# Fitting a nanobody to UPF0235 protein dsx2_0104

A leucine near the end of a helix lies at the heart of this site on dsx2_0104, a UPF0235 protein from Desulfovibrionaceae. The binder is a 120-residue nanobody. All structures here are generated by models, and all binding effects are computed from them rather than measured.

Target sequence: MDGDLPFYATRSAPGEFRVEIWVQPGASKSSLAGEYQGRLKIRVAAPANDNKANKALIAYFAALLGIRQSQIELASGHAARKKTLLVRAGDSLPWPQATDGGR

Starting nanobody: QVQLQESGGGLVQAGGSLRLSCAASGRTSSINLMAWFRQTPGKEREFVAAIVLAVDTALYADSVKGRLTISRGNAKNTVSLQMNVLKPDDTAVYYCAARVRVGDGYEYYWGQGTQVTVSS

This is the structural model for those sequences.
């Protein structure tokens, strides 16, 4: 049900979801950091290098959902903090909630 | 294929603390998340807290933030729920759950539950 999706996810096709992320690189440990500007804020344990931060983000988000990294691709924002992931999965996903209501 | 055993429930006065434990056994290598849910009579089972094992990320329901803390236990595939400043509203049966990857999806395995009762 589309009405049950978290604020940061929308269904773009059957079995396909767009996920709106705000990435903060340079953390010592990857973590969920709440909502920022309508996006799920994620701190990533990777330098601000675009390729390393993007790989770390995909690995982290796949682990949160319990899916394979190959089910996630970066749809936009390769060099930007505002990123959109494309997630391919068949059924309902265990979408993570933000860690707190304001961060 | 996964068995879960909770412990630590009981009766406690409001404002008190309890620590719940859960140990997973069986085919545990594919567990990727362990969690606590709770249920009161007449209500649906509600999410309390989870920890994503590979990245050690804890997730909490808004209703329990700041009072309940999930953490990995000392033994493999063990998690604890530290429950502080307990309120009568926290009275429920608490269930441990393990999320296991199955193909391209997942399944949850559930414990038998442990009763937590908070008296005023």
């Amino acid at each position: 049900m589309d009405g049950d999706l978290p604020f940061y996810a929308t269904r773009s096709a059957p079995g396909e979801f767009r996920v709106e992320i705000w990435v903060q690189p340079g953390a010592s440990k990857s973590s969920l950091a709440g909502e920022y500007q309508g996006r799920l804020k994620i701190r990533v344990a990777a330098p601000a290098n675009d390729n390393k931060a993007n790989k770390a983000l995909i690995a982290y988000f796949a682990a949160l959902l319990g899916i394979r990294q190959s089910q996630i691709e970066l749809a936009s924002g390769h060099a930007a903090r505002k990123k959109t992931l494309l997630v391919r999965a068949g059924d309902s996903l265990p979408w993570p909630q933000a860690t707190d209501g304001g961060r | 294929q996964v068995q879960l055993q909770e412990s630590g429930g009981g009766l406690v006065q409001a404002g008190g603390s309890l620590r719940l434990s859960c140990a997973a056994s069986g085919r545990t290598s594919s567990i990727n998340l362990m969690a606590w849910f709770r249920q009161t009579p007449g209500k649906e089972r509600e999410f309390v807290a989870a920890i994503v094992l590979a990245v050690d990320t804890a997730l909490y329901a808004d209703s329990v933030k700041g009072r309940l803390t999930i953490s990995r236990g000392n033994a493999k595939n063990t998690v604890s729920l530290q429950m502080n400043v307990l309120k009568p509203d926290d009275t429920a049966v608490y269930y441990c759950a393990a999320r296991v990857r199955v193909g391209d999806g997942y399944e949850y395995y559930w414990g038998q539950g442990t009763q937590v009762t908070v008296s005023s």

Numbering runs sequentially along each chain, without an antibody scheme. At the start, binder V52, V55 and T57 in CDR2 rest on the helix bearing that leucine, target L64, while CDR3 reaches target G66 and P94. Each step alters the working design, the best one so far.

## Step 1: N32V

Binder N32, in CDR1, only grazes target G66. What happens with a nonpolar valine there?

Prediction: The variant badly underperforms in silico, and no reliable pose emerges. So faint a contact does not explain the loss.

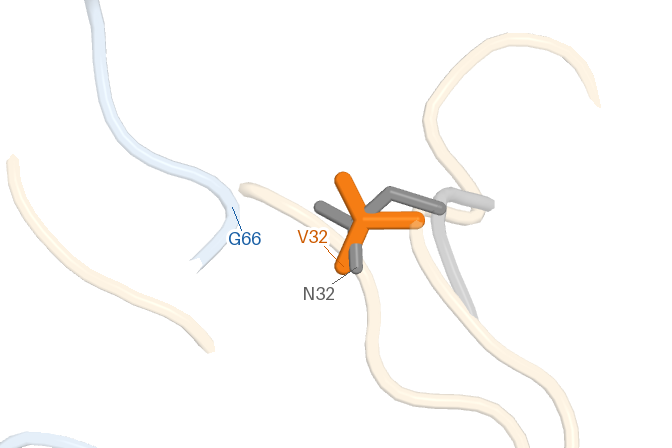
N32V, laid onto the earlier pose near target G66, with the old side chain gray, the new one orange and the target blue. Only one of the repeated predictions is pictured each time, with dashes for its possible hydrogen bonds; the text counts only contacts that most of the models share.

## Step 2: Y106W

Binder Y106, in CDR3, rests against target P94. How does the larger tryptophan fare?

Prediction: Binding is expected to be far weaker, with the pose left uncertain. Aromatic rings often pair well with proline, but there may be too little room for this one.

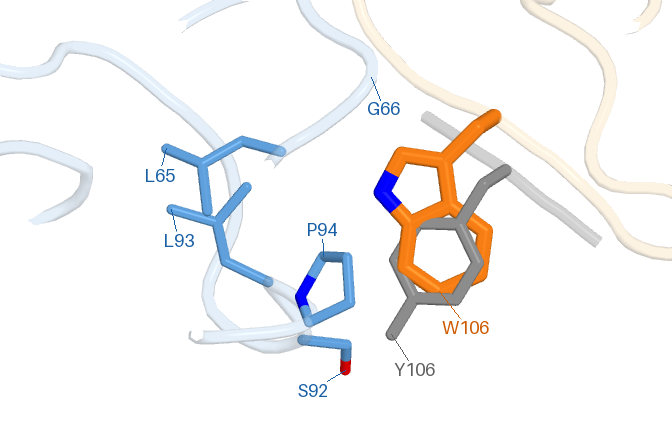
Y106W with target L65, G66 and P94.

## Step 3: G103D

Binder G103, in CDR3, brushes target R68. What does a negatively charged aspartate do here?

Prediction: It is computed to be strongly unfavorable, and the complex cannot be placed with confidence. The loop may need glycine's backbone freedom.

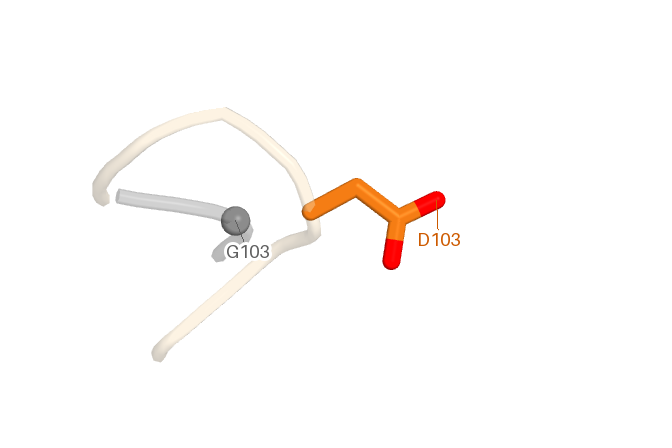
G103D, with no target residue close enough to draw.

## Step 4: R99Y

Binder R99, in CDR3, hydrogen-bonds to the backbone of target L64 and lies against P94. Can tyrosine stand in?

Prediction: The replacement is expected to hurt greatly and gives no dependable pose. A rigid ring probably cannot reproduce arginine's reach and hydrogen bonding.

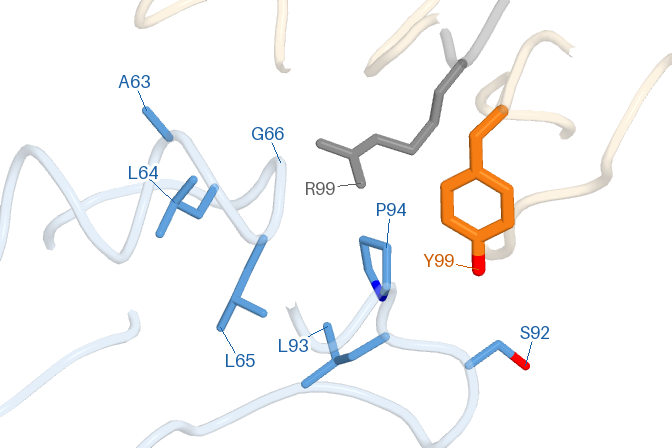
R99Y with target L64, G66 and P94.

## Step 5: N32L and R101Y

Binder N32 skims target G66, while binder R101, in CDR3, bonds to the G66 backbone and sits near the like-charged target R68. What follows from leucine and tyrosine in their places?

Prediction: The pair underperforms by a wide margin, with no clear binding geometry. Either replacement could be responsible.

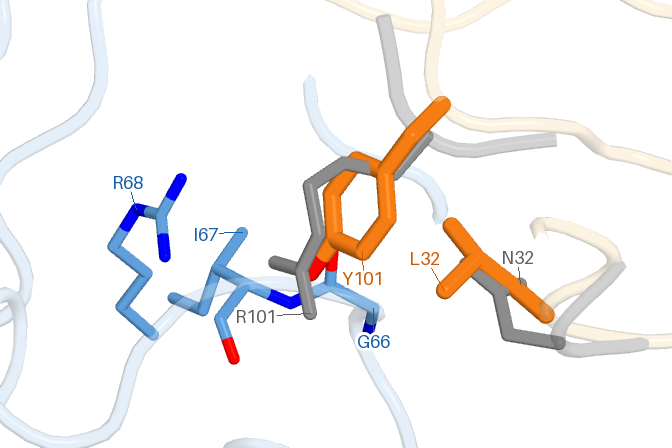
R101Y and N32L, laid onto the earlier pose near target G66, I67 and R68.

## Step 6: Y106N

What if binder Y106, the ring against target P94, becomes a small polar asparagine?

Prediction: Computed binding is about the same, so tyrosine stays. N106 hydrogen-bonds to the backbone of target L65 and G66, while binder K65 loses its contact with target D100. The new bonds may offset the lost packing.

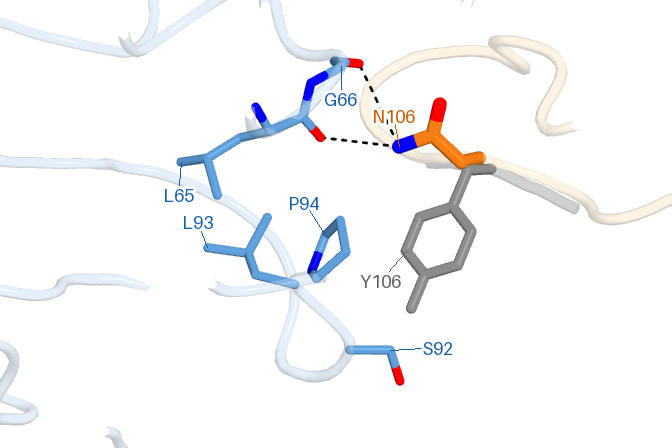
Y106N with target L65, G66 and P94.

## Step 7: A58Y

Binder A58, in CDR2, has no lasting contact with the target. What difference does tyrosine make?

Prediction: The variant is predicted to bind more tightly and becomes the working design. Y58 lies against target G102 and R103, at the chain's end. That added surface seems to outweigh losing the salt bridge from binder D56 to target K29 and the contact of binder K65 with target D100.

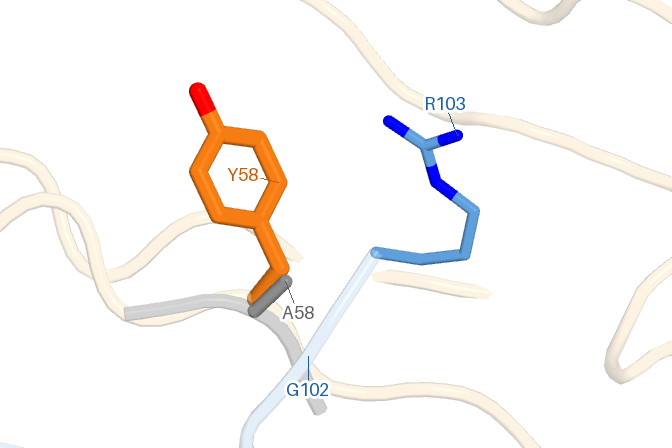
A58Y with target G102 and R103.

## Step 8: V52L and R99S

Binder V52 sits on target L64, and binder R99 bonds to the L64 backbone while now touching both L65 and P94. How do a longer leucine and a shorter serine perform together?

Prediction: They are computed to be highly unfavorable, and no trustworthy pose results. Serine likely falls short of the helix, but the two effects cannot be separated.

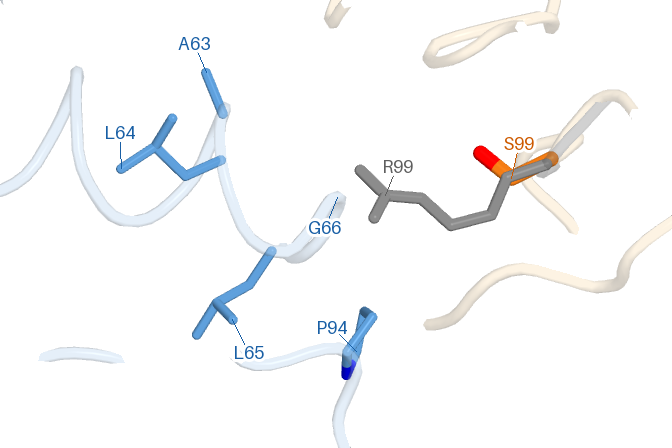
R99S, laid onto the earlier pose near target L64, L65 and P94.

## Step 9: L59M

Binder L59, in CDR2, lightly touches target L32, P96 and Q97. Does a flexible methionine change anything?

Prediction: The replacement is neutral in silico and is not kept. M59 settles against target P96 and Q97, so closer contact does not always bring a predicted gain.

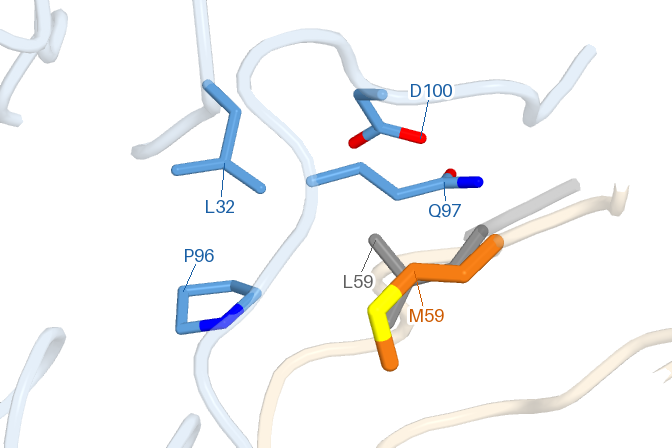
L59M with target L32, P96 and Q97.

## Step 10: R101Y

In the working design, binder R101 lies along target I67 and R68, positive charge beside positive charge. What does an uncharged tyrosine do on its own?

Prediction: Much weaker binding is predicted. Y101 rests on target G66 instead, and binder R99 and Y106 lose their packing on target P94 and L93, respectively. Binder D56 regains its salt bridge and R99 bonds to the target A63 backbone, without making up the loss. Arginine may help position CDR3 despite the nearby like charge.

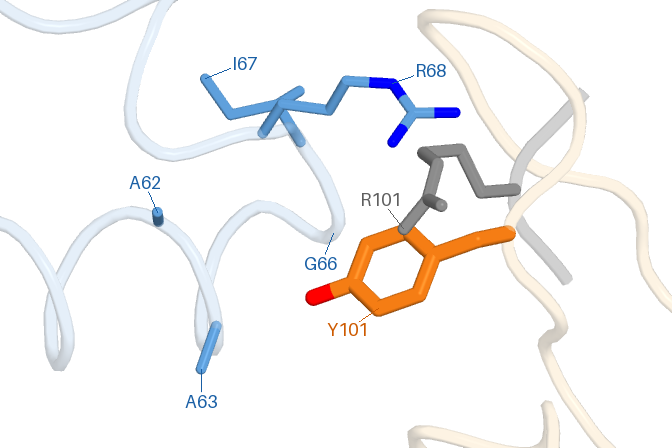
R101Y with target G66, I67 and R68.

## Step 11: D56I

Binder D56, in CDR2, makes a backbone hydrogen bond with target K29. How does a greasy isoleucine compare?

Prediction: It is expected to hurt. The backbone bond survives, so the contacts do not explain the result, though a polar side chain may suit the neighboring lysine better.

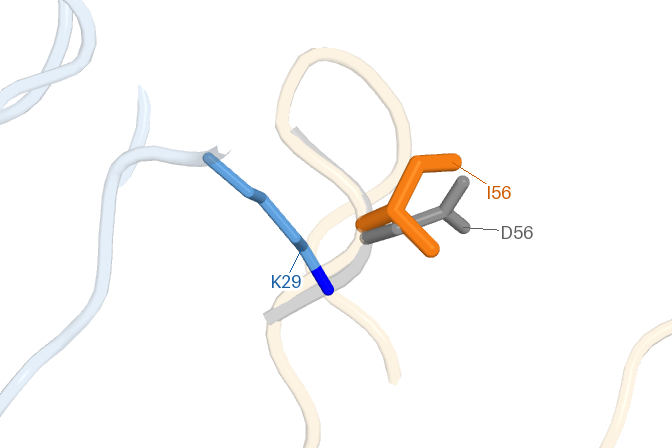
D56I with target K29.

## Step 12: D104E

Binder D104, in CDR3, forms a salt bridge with target R68 and meets Q71 through packing and a backbone hydrogen bond. What if the acid is one carbon longer?

Prediction: No real change is computed, and aspartate remains. E104 keeps the Q71 contacts but loses the salt bridge, which suggests that the ion pair contributes little.

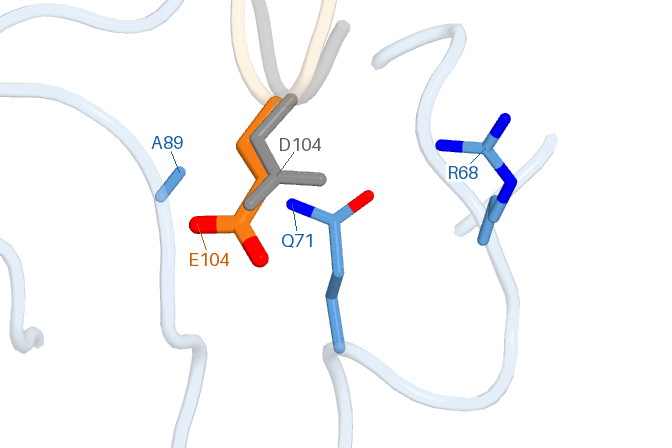
D104E with target R68, Q71 and A89.

## Step 13: R99G

Binder R99 spans target L64, L65 and P94. What happens when glycine removes its side chain?

Prediction: The variant severely underperforms in silico, and its placement is unresolved. The side chain itself seems to help anchor the complex.

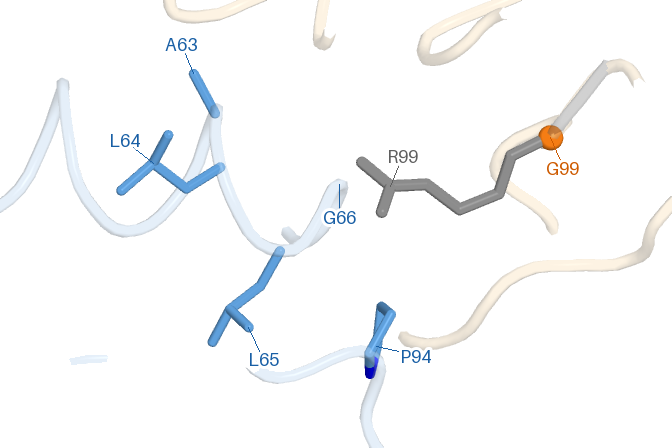
R99G, laid onto the earlier pose near target L64, L65 and P94.

## Step 14: D56Q and R99M

Binder D56 has its backbone bond with target K29, and binder R99 its bond to the target L64 backbone. How do glutamine and methionine fare in these spots?

Prediction: Together they are expected to hurt substantially, leaving no convincing pose. Methionine's side chain is long but cannot donate a hydrogen bond, a plausible cause, although D56Q may contribute.

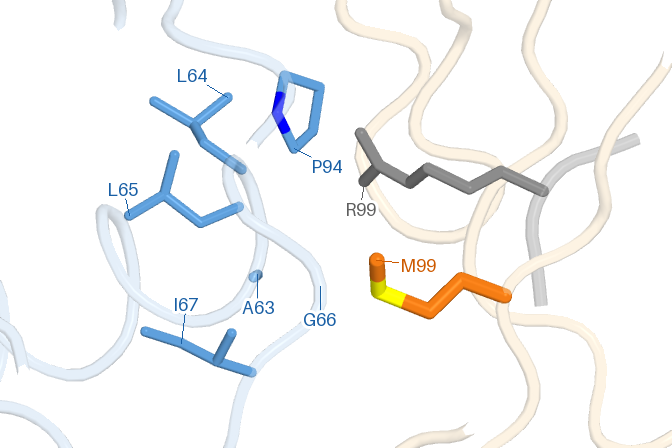
R99M with target L64, L65 and P94.

## Step 15: R99K

Lysine shares the positive charge of binder R99, which lies against target L65 and P94 and bonds to L64. How does it compare?

Prediction: This variant is predicted to bind far more weakly, without a settled pose. Charge alone appears insufficient. Arginine's flat tip, rich in hydrogen-bond donors, probably suits the backbone carbonyls at the helix end.

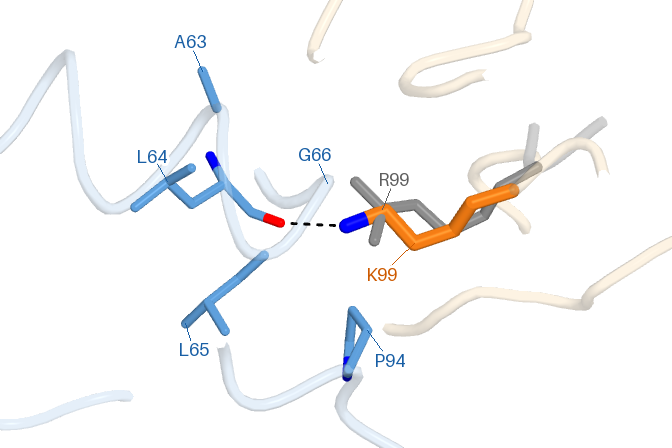
R99K with target A63, L64 and P94.

## Step 16: V55I and Y58P

Binder V55 nestles against target Y60 and A63, and binder Y58 against target G102 and R103. What do isoleucine and proline bring?

Prediction: The combination is computed to be very unfavorable, and the docking is uncertain. Proline removes both the aromatic ring and a backbone hydrogen-bond donor, while isoleucine may crowd the helix. Neither is tested alone.

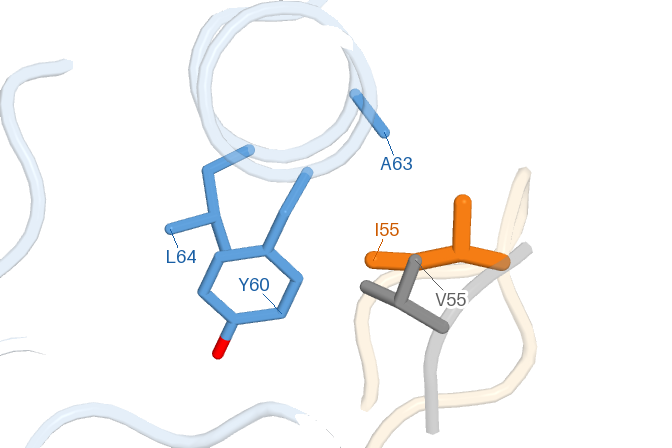
V55I with target Y60, A63 and L64.

## Step 17: D56N and Y106I

Binder D56 has its backbone bond with target K29, and binder Y106 now lies on target L93 and P94. What comes of a neutral asparagine and a compact isoleucine?

Prediction: The pair outperforms the working design in silico, and both are kept. N56 only grazes target K29 and R103, I106 fits against target G66 and P94, and binder R99 adds a bond to the target A63 backbone. The smaller residue at 106 may let R99 seat better, but neither replacement can be credited alone.

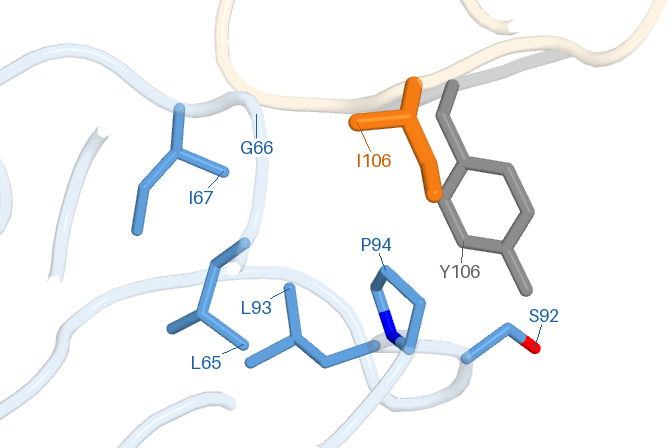
Y106I with target L65, G66 and P94.

## The final design

The best design carries D56N, A58Y and Y106I. It is predicted to bind far more tightly than the starting nanobody, with moderate confidence in the modelled interface.

Final nanobody: QVQLQESGGGLVQAGGSLRLSCAASGRTSSINLMAWFRQTPGKEREFVAAIVLAVNTYLYADSVKGRLTISRGNAKNTVSLQMNVLKPDDTAVYYCAARVRVGDGIEYYWGQGTQVTVSS

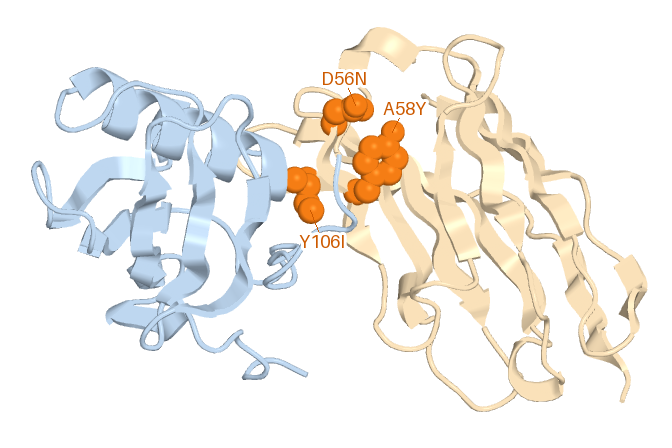
The final complex, target pale blue and binder pale orange, with side chains that differ from the start as orange spheres.

## What this target wants

The predictions most clearly favor arginine at binder 99, bonding to the backbone of target A63 and L64 and touching P94. Binder R101, along target I67 and R68, is also preferred over tyrosine despite its charge.

In CDR2, binder V52 and V55 supply small hydrophobic contacts to the helix, and T57 hydrogen-bonds to target Y60, though none is varied alone. Tyrosine is favored at binder 58, where it ends up against target R103 with a backbone bond to target G101. Isoleucine at binder 106 and asparagine at 56 are favored as a pair. Binder 59 tolerates leucine or methionine, and 104 either acid.

The predictions argue against replacing binder R99, even with lysine, and against tryptophan at 106, isoleucine at 56, valine at 32 and aspartate in place of binder G103.